# Substitutions in a minibinder against an Actinomyces DUF5655 protein

The binder covers a largely helical face of a DUF5655 domain-containing protein from Actinomyces. This surface combines an arginine-bearing loop, a patch of nonpolar side chains and a polar rim. The binder is a 71-residue miniprotein with three helices.

Target sequence: MTALLHHKVYGYGARSCRCGGYWKNAVDNRGRPYLTKEMSELRARNISEDEWQMLLAEVQQLLRDAEAGRLNYDNSYTKGVVCKAQSAHDVLEARLELTVNLDGEQRHLRLYFTEPDDEDRLLLSLSFRHKRGGKRGLEEQDEHIAEAQRRFESWAQTP

Starting binder: PRRRGGRRIVSPEEIEELLEAARRLFEAKVGRPASEEMLAIMRDYGEKAADELDPEEAVEDALLAGLLSYR

Computed backbone of the complex, before any changes:
Amino acid sequence: MTALLHHKVYGYGARSCRCGGYWKNAVDNRGRPYLTKEMSELRARNISEDEWQMLLAEVQQLLRDAEAGRLNYDNSYTKGVVCKAQSAHDVLEARLELTVNLDGEQRHLRLYFTEPDDEDRLLLSLSFRHKRGGKRGLEEQDEHIAEAQRRFESWAQTP
Amino acid sequence: PRRRGGRRIVSPEEIEELLEAARRLFEAKVGRPASEEMLAIMRDYGEKAADELDPEEAVEDALLAGLLSYR
Repeated sequence: MTALLHHKVYGYGARSCRCGGYWKNAVDNRGRPYLTKEMSELRARNISEDEWQMLLAEVQQLLRDAEAGRLNYDNSYTKGVVCKAQSAHDVLEARLELTVNLDGEQRHLRLYFTEPDDEDRLLLSLSFRHKRGGKRGLEEQDEHIAEAQRRFESWAQTP
Repeated sequence: PRRRGGRRIVSPEEIEELLEAARRLFEAKVGRPASEEMLAIMRDYGEKAADELDPEEAVEDALLAGLLSYR
């Protein structure tokens, strides 16, 4: 009762930014988690070892902070870590501070996740993506958000 | 070395070698023994990765799963 009421009263990000939760990962059709697969794909793109260690540390800390409800929700899309993706029904976005350099371009990093209503305190990772800055990055982000939403819908339909 | 993109049946012995390598790396990185729950997570991810990846890559994938999951 209290957890369900909390979610409806506080809206998006109630778990990651307030009451906490526990993570599970959406998986592809072969059972591999998208989060780890996509992080490994980024590593294979020849980011430096220093970048990799900083990335790993930041993702670890982000996941722990969400479980403790310590993330900050960004109502203005400028100051917080977590915001609701406007183009999708269920997708939340967490922004990493770290950027990485791929092929001479700076890439911004995003964890897409959701807080499914029907499982108490669940935090469900959906994807880990990188995007360019500026207008090209906005197009990439729309595609990433759409895929994250589709992954959640697939996950929700699987027993 | 194995052919890229090929699928194969990974023997139980190969899986145990993969897990032992991942466990050692995990414990070296984290500074403490991996719990039974953590080893189960790493086994599950490593078995799936081994169907598609070279053994060294599968070890790294299993290790990443553990590092992102431990508390």

All structures and outcomes here are model predictions, and experiments could show otherwise.

At the start, binder helix 2 lies along the target loop from R30 to P33. Helix 3 sets leucines against target L35, T36, M39, W52 and L56, while helix 1 reaches target Q53. Each round modifies the best design so far and is compared with it.

## Round 1: R71N

The binder's terminal R71 packs against target E67 and forms a salt bridge with it. Asparagine here is predicted to be harmless but no improvement, so the starting design stays. N71 only grazes target R64 and E67, and binder Y70 loses its hydrogen bond to R64. These terminal contacts appear dispensable.

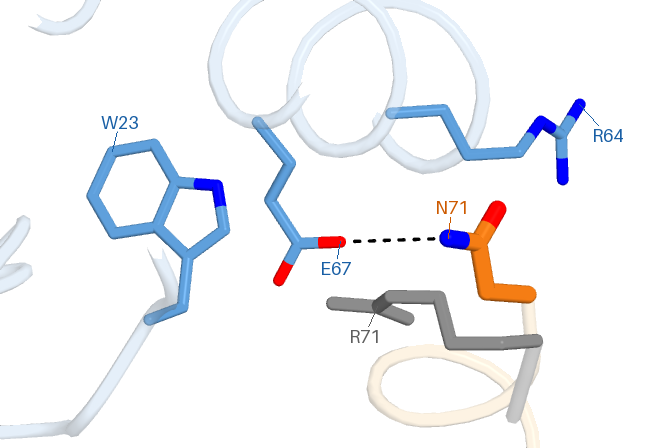
R71N near target W23, R64 and E67, with the old side chain gray, the new one orange and target residues blue. Throughout, dashed lines are the polar contacts of just the one model drawn; the text follows the consensus of the predictions, so the two can differ.

## Round 2: S11T and G66A

Neither binder S11, in a loop, nor G66, in helix 3, keeps steady contact with the target. The variant is expected to be a stronger binder, and both substitutions are carried forward. The new residues also lack steady contacts, and binder Y70 loses its bond to target R64. Alanine may stabilize the helix, but the two effects cannot be separated.

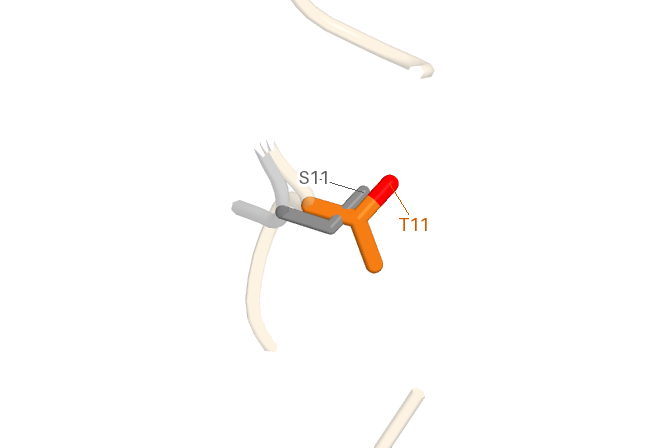
S11T, with no target residue close enough to draw.

## Round 3: E52L and D61A

Binder E52, in helix 2, forms salt bridges with target R30 and R32 and lies near the like-charged D28; D61, in helix 3, also pairs with R32. By the model, the variant is far less likely to bind, and it is dropped. No reliable pose emerges. Removing both carboxylates probably leaves the arginines poorly compensated, though either substitution could dominate.

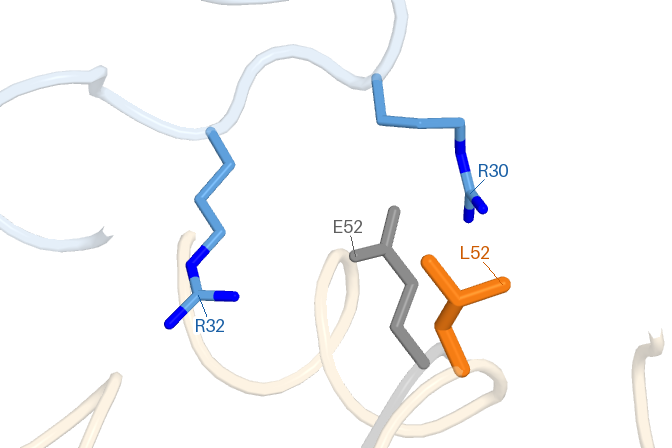
E52L beside target R30 and R32.

## Round 4: L64M and A65K

In helix 3, binder L64 rests on target T36, M39 and W52, while A65 brushes T36. Together the substitutions are predicted to be very harmful, and neither is kept. The complex cannot be placed with confidence. A long, charged lysine may crowd this snug region, or methionine may fit less well than leucine.

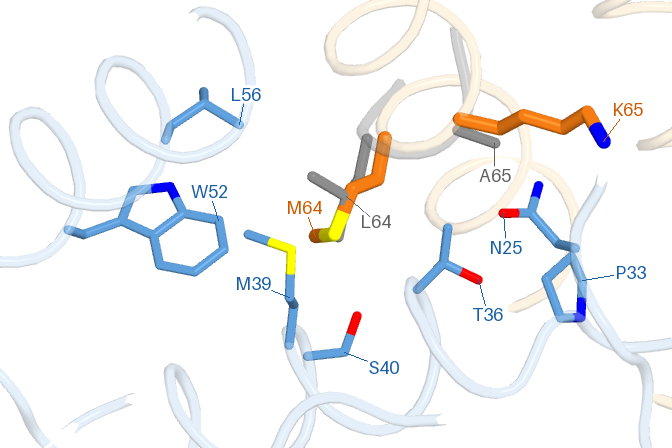
L64M and A65K among target N25, P33, T36, M39, S40, W52 and L56.

## Round 5: A49S

Binder A49, in helix 2, makes only glancing contact with target R32. With serine, the design is expected to be a much stronger binder and becomes the best so far.

S49 itself still only skims R32, but its surroundings change. Binder Y45 gains packing on target R32 and T36, and binder D51 forms a salt bridge with R30. Meanwhile, binder D61 releases R32, and L68 leaves target V59 and L63. The gain may come from helix 2 settling better against the loop.

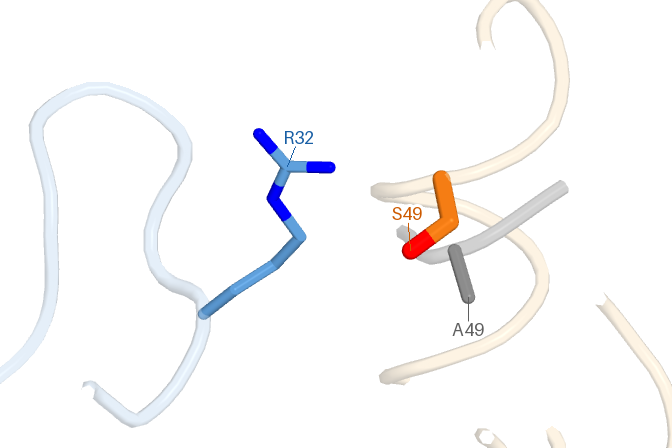
A49S next to target R32.

## Round 6: E52R and Y70Q

Binder E52 pairs with target R30 and R32, while Y70, in the tail, lightly touches target R64. The variant is much less likely to bind, by the model, and is set aside. Q70 makes a backbone hydrogen bond to R64, but R52 scarcely reaches R30, and binder K48 loses its packing on the loop. Repulsion between arginines is a plausible cause, although the charge reversal is not tested alone.

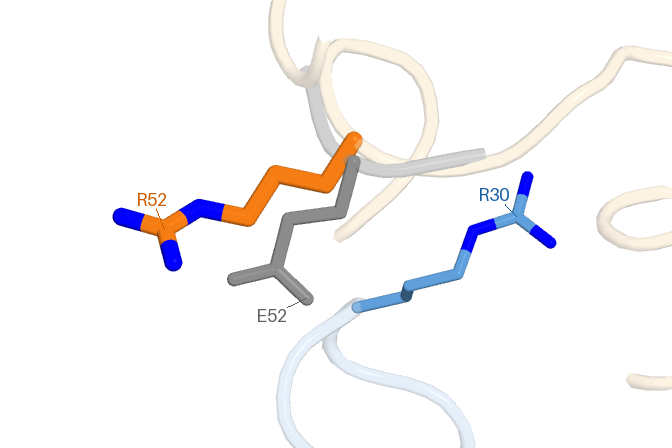
E52R near target R30, with the old binder superimposed on the new pose.

## Round 7: L68P

Binder L68, late in helix 3, lies against target L35, T36 and M39. Proline is predicted to be highly harmful, so leucine stays. The model finds no convincing pose. Proline offers less nonpolar reach and lacks the backbone NH that a helix uses, so both packing and shape probably suffer.

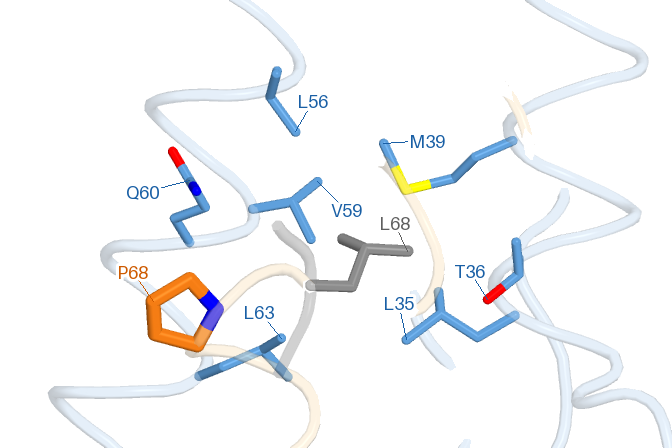
L68P near target L35, T36, M39, L56, V59, Q60 and L63, with the variant overlaid on the earlier design's pose.

## Round 8: K29H

From helix 1, binder K29 donates a hydrogen bond to target Q53. The histidine variant is expected to be a far weaker binder and is discarded. H29 just brushes target Q53 and L56. Farther away, binder Y45 and K48 come off target R32, and D61 loses a hydrogen bond to S40. The ring may disturb how the whole binder sits.

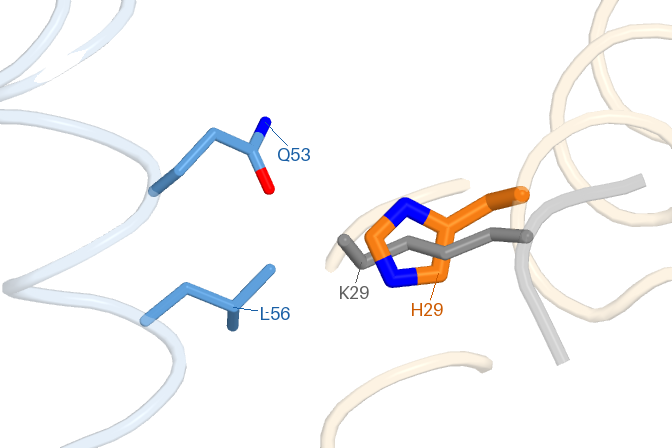
K29H beside target Q53 and L56.

## Round 9: D51W and E52D

In helix 2, binder D51 forms a salt bridge with target R30, and E52 with both R30 and R32. The model makes this variant far less likely to bind, and it goes no further. W51 packs on R30, and D52 pairs with R30 alone; binder Y45 and K48 also lose R32. Removing one acid while shortening the other probably loosens the hold on the loop.

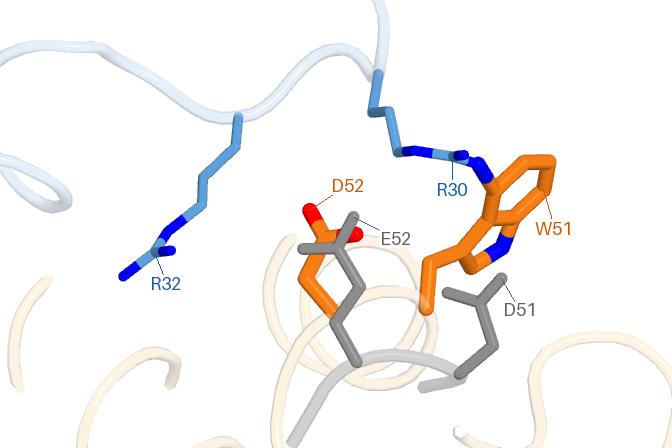
D51W and E52D with target R30 and R32.

## Round 10: L64I

Binder L64 now contacts target T36, M39, S40 and W52. Switching to isoleucine is predicted to be harmful, so leucine remains. I64 keeps the other contacts but misses M39, and binder L68 slips off T36. Branching nearer the backbone seems to suit this site less well, despite the same size and similar hydrophobicity.

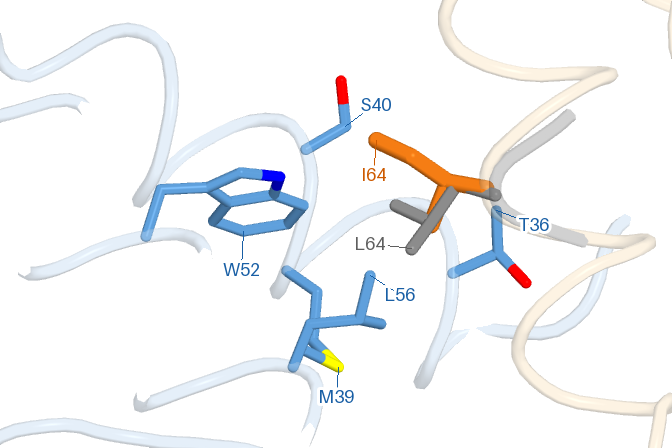
L64I among target T36, M39, S40, W52 and L56.

## Round 11: S49N and L67N

Binder S49 grazes target R32; L67, in helix 3, packs on target L56 and makes a backbone hydrogen bond to Q60. A much weaker binder is expected, and both substitutions are dropped. The pose becomes uncertain. Asparagine may be too polar beside L56 or too large at 49, and this round cannot tell which.

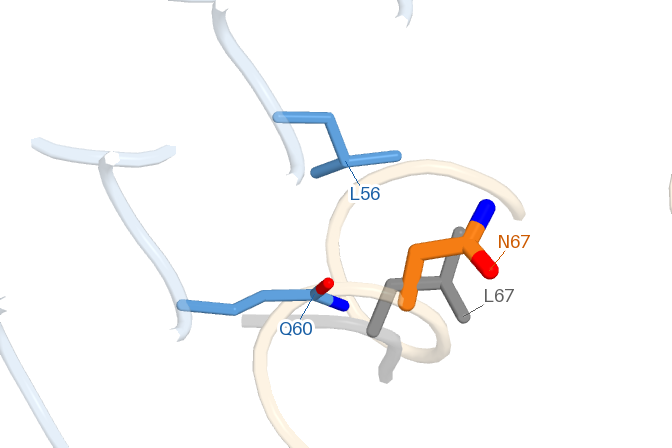
L67N near target L56 and Q60.

## Round 12: Y45R

Binder Y45, in helix 2, spreads its ring over target R32, P33 and T36. With arginine, binding is less likely by the model, so tyrosine is retained. R45 hydrogen-bonds to the backbone of target G31, but binder K48 loses its loop packing and D51 its salt bridge. A broad, uncharged ring probably suits this positive surface better.

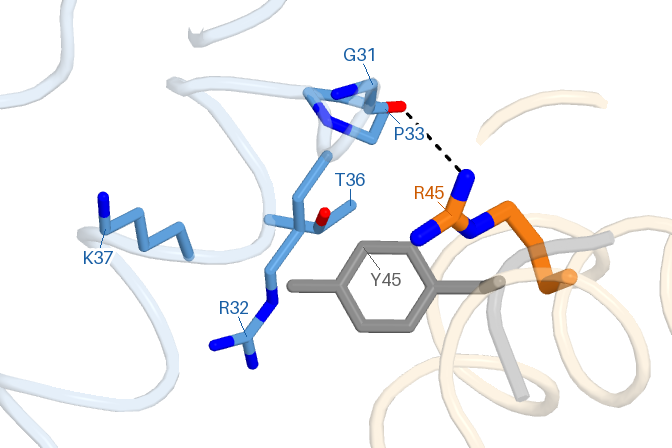
Y45R near target G31, R32, P33, T36 and K37.

## Round 13: A65S

Binder A65 has only slight contact with target T36. Serine is predicted to be very harmful and is not adopted. S65 gains a hydrogen bond to T36, yet binder Y45 loses T36 and R32, and K48 also loses R32. The new bond may favor a seating that costs more packing than it repays.

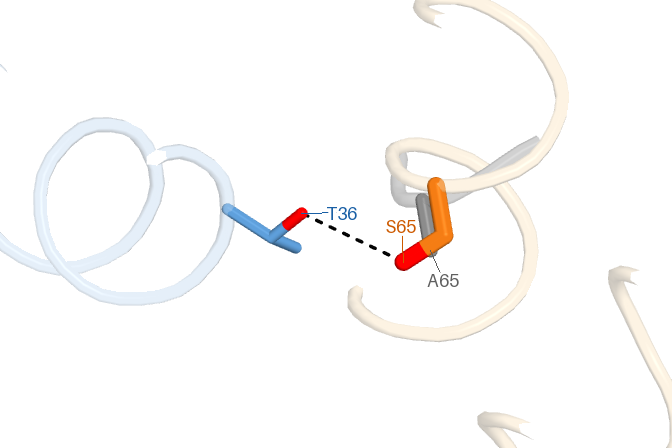
A65S next to target T36.

## Round 14: L68Q

Binder L68 covers target L35, T36 and M39. The glutamine variant is expected to be a far weaker binder, and leucine again stays. Q68 still packs on L35 and T36 and adds a hydrogen bond to T36, but loses M39. Taken with proline, this suggests a need for a sizeable nonpolar side chain.

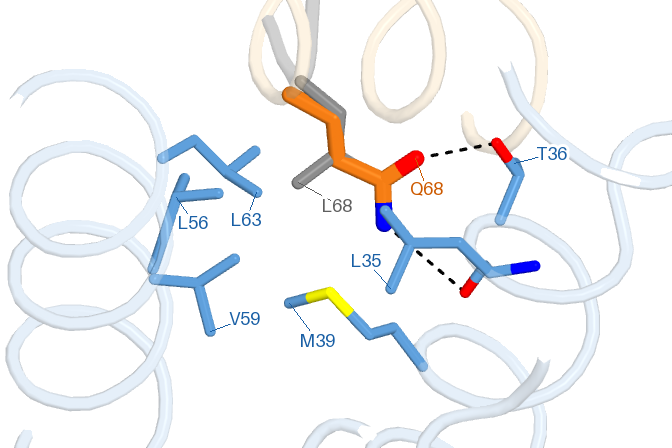
L68Q among target L35, T36, M39, L56, V59 and L63.

## Round 15: K48D

Binder K48, in helix 2, packs on target G31 and R32 and hydrogen-bonds to the G31 backbone. Aspartate makes binding less likely, by the model, and is not kept. D48 touches R32 and makes a backbone hydrogen bond to R30, but loses G31. Lysine's reach and donor group apparently matter more here than a charge opposite to the loop's.

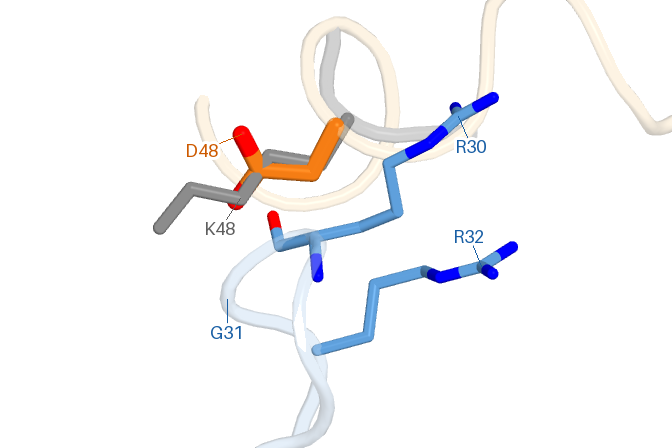
K48D beside target R30, G31 and R32.

## Round 16: G46L

Binder G46, in helix 2, has no lasting target contact. Leucine is predicted to be helpful, giving a new best design so far. L46 has no steady contact either, so the interface does not explain the gain. Replacing a flexible glycine may firm up the helix carrying Y45 and K48.

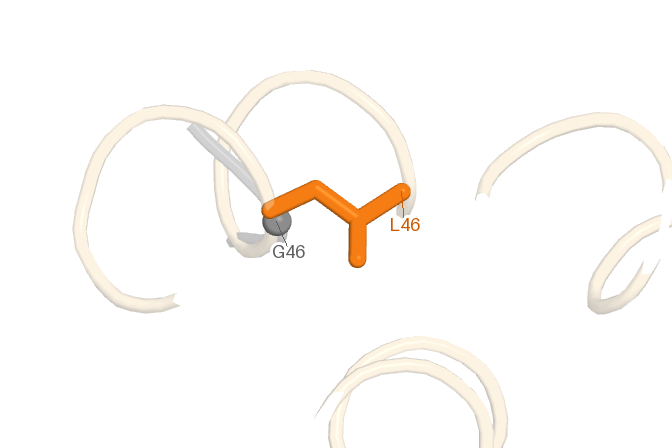
G46L, with no target residue near enough to show.

## Round 17: S49E

Binder S49 sits at the edge of contact with target R32. Glutamate is expected to give a weaker binder, so serine stays. E49 packs on R32 without forming a salt bridge, while binder E52 loses its packing on R30. This position seems to favor a small polar group over a longer one.

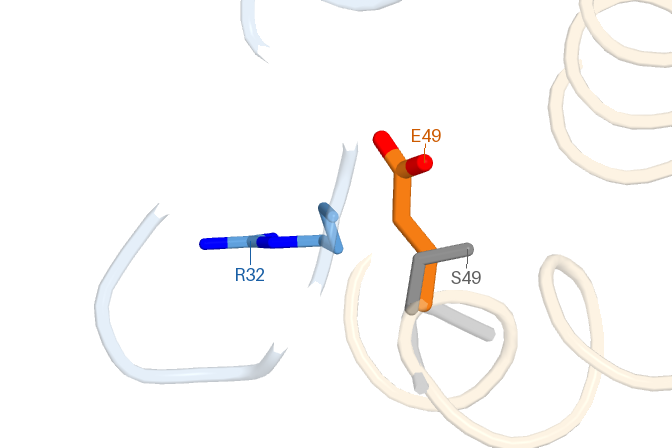
S49E beside target R32.

## Round 18: K29N

Binder K29 still hydrogen-bonds to target Q53. Asparagine is predicted to be harmless, with no clear gain, so lysine is kept. N29 has no steady target contact. The bond thus looks optional, and the histidine result more likely reflects a problem introduced by the ring.

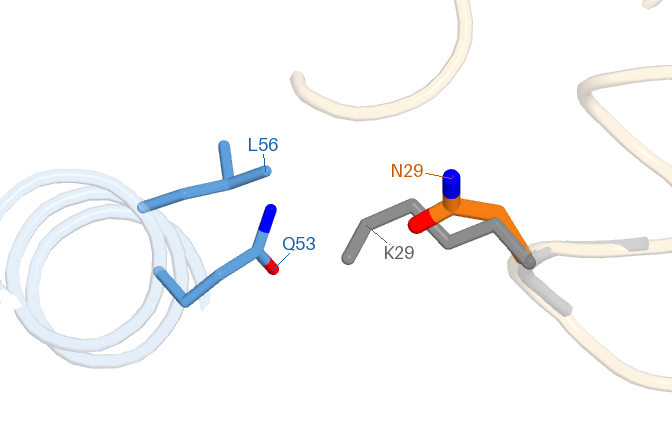
K29N near target Q53 and L56.

## The final design

The best design overall carries S11T, G46L, A49S and G66A. It is expected to be a much stronger binder than the start, and its predicted interface is confident.

Final binder: PRRRGGRRIVTPEEIEELLEAARRLFEAKVGRPASEEMLAIMRDYLEKSADELDPEEAVEDALLAALLSYR

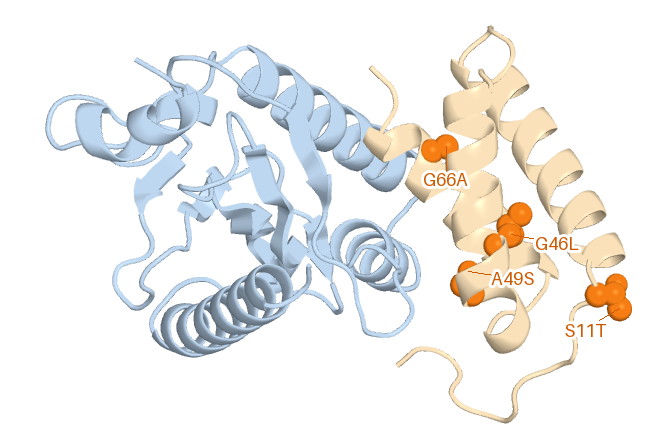
The final complex, with the target pale blue, the binder pale orange and side chains changed from the start as orange spheres.

## What the target wants

Along the target's R30–P33 loop, the predictions favor an aromatic ring at binder position 45, a long lysine at 48 and a small serine at 49. Acids at 51 and 52 complement the arginines, though they are only altered in paired substitutions.

On the nonpolar patch, the predictions favor leucines at binder positions 64 and 68, both reaching target M39, with alanine at 65. Binder L67 and D61 also make contacts, but their individual worth is unresolved. The polar contacts from binder K29 and R71 appear optional. Replacing helical glycines accompanies predicted gains, shown in isolation only at 46.

The predictions argue against proline at binder position 68, histidine at 29, arginine at 45, and trading close packing for a hydrogen bond to target T36.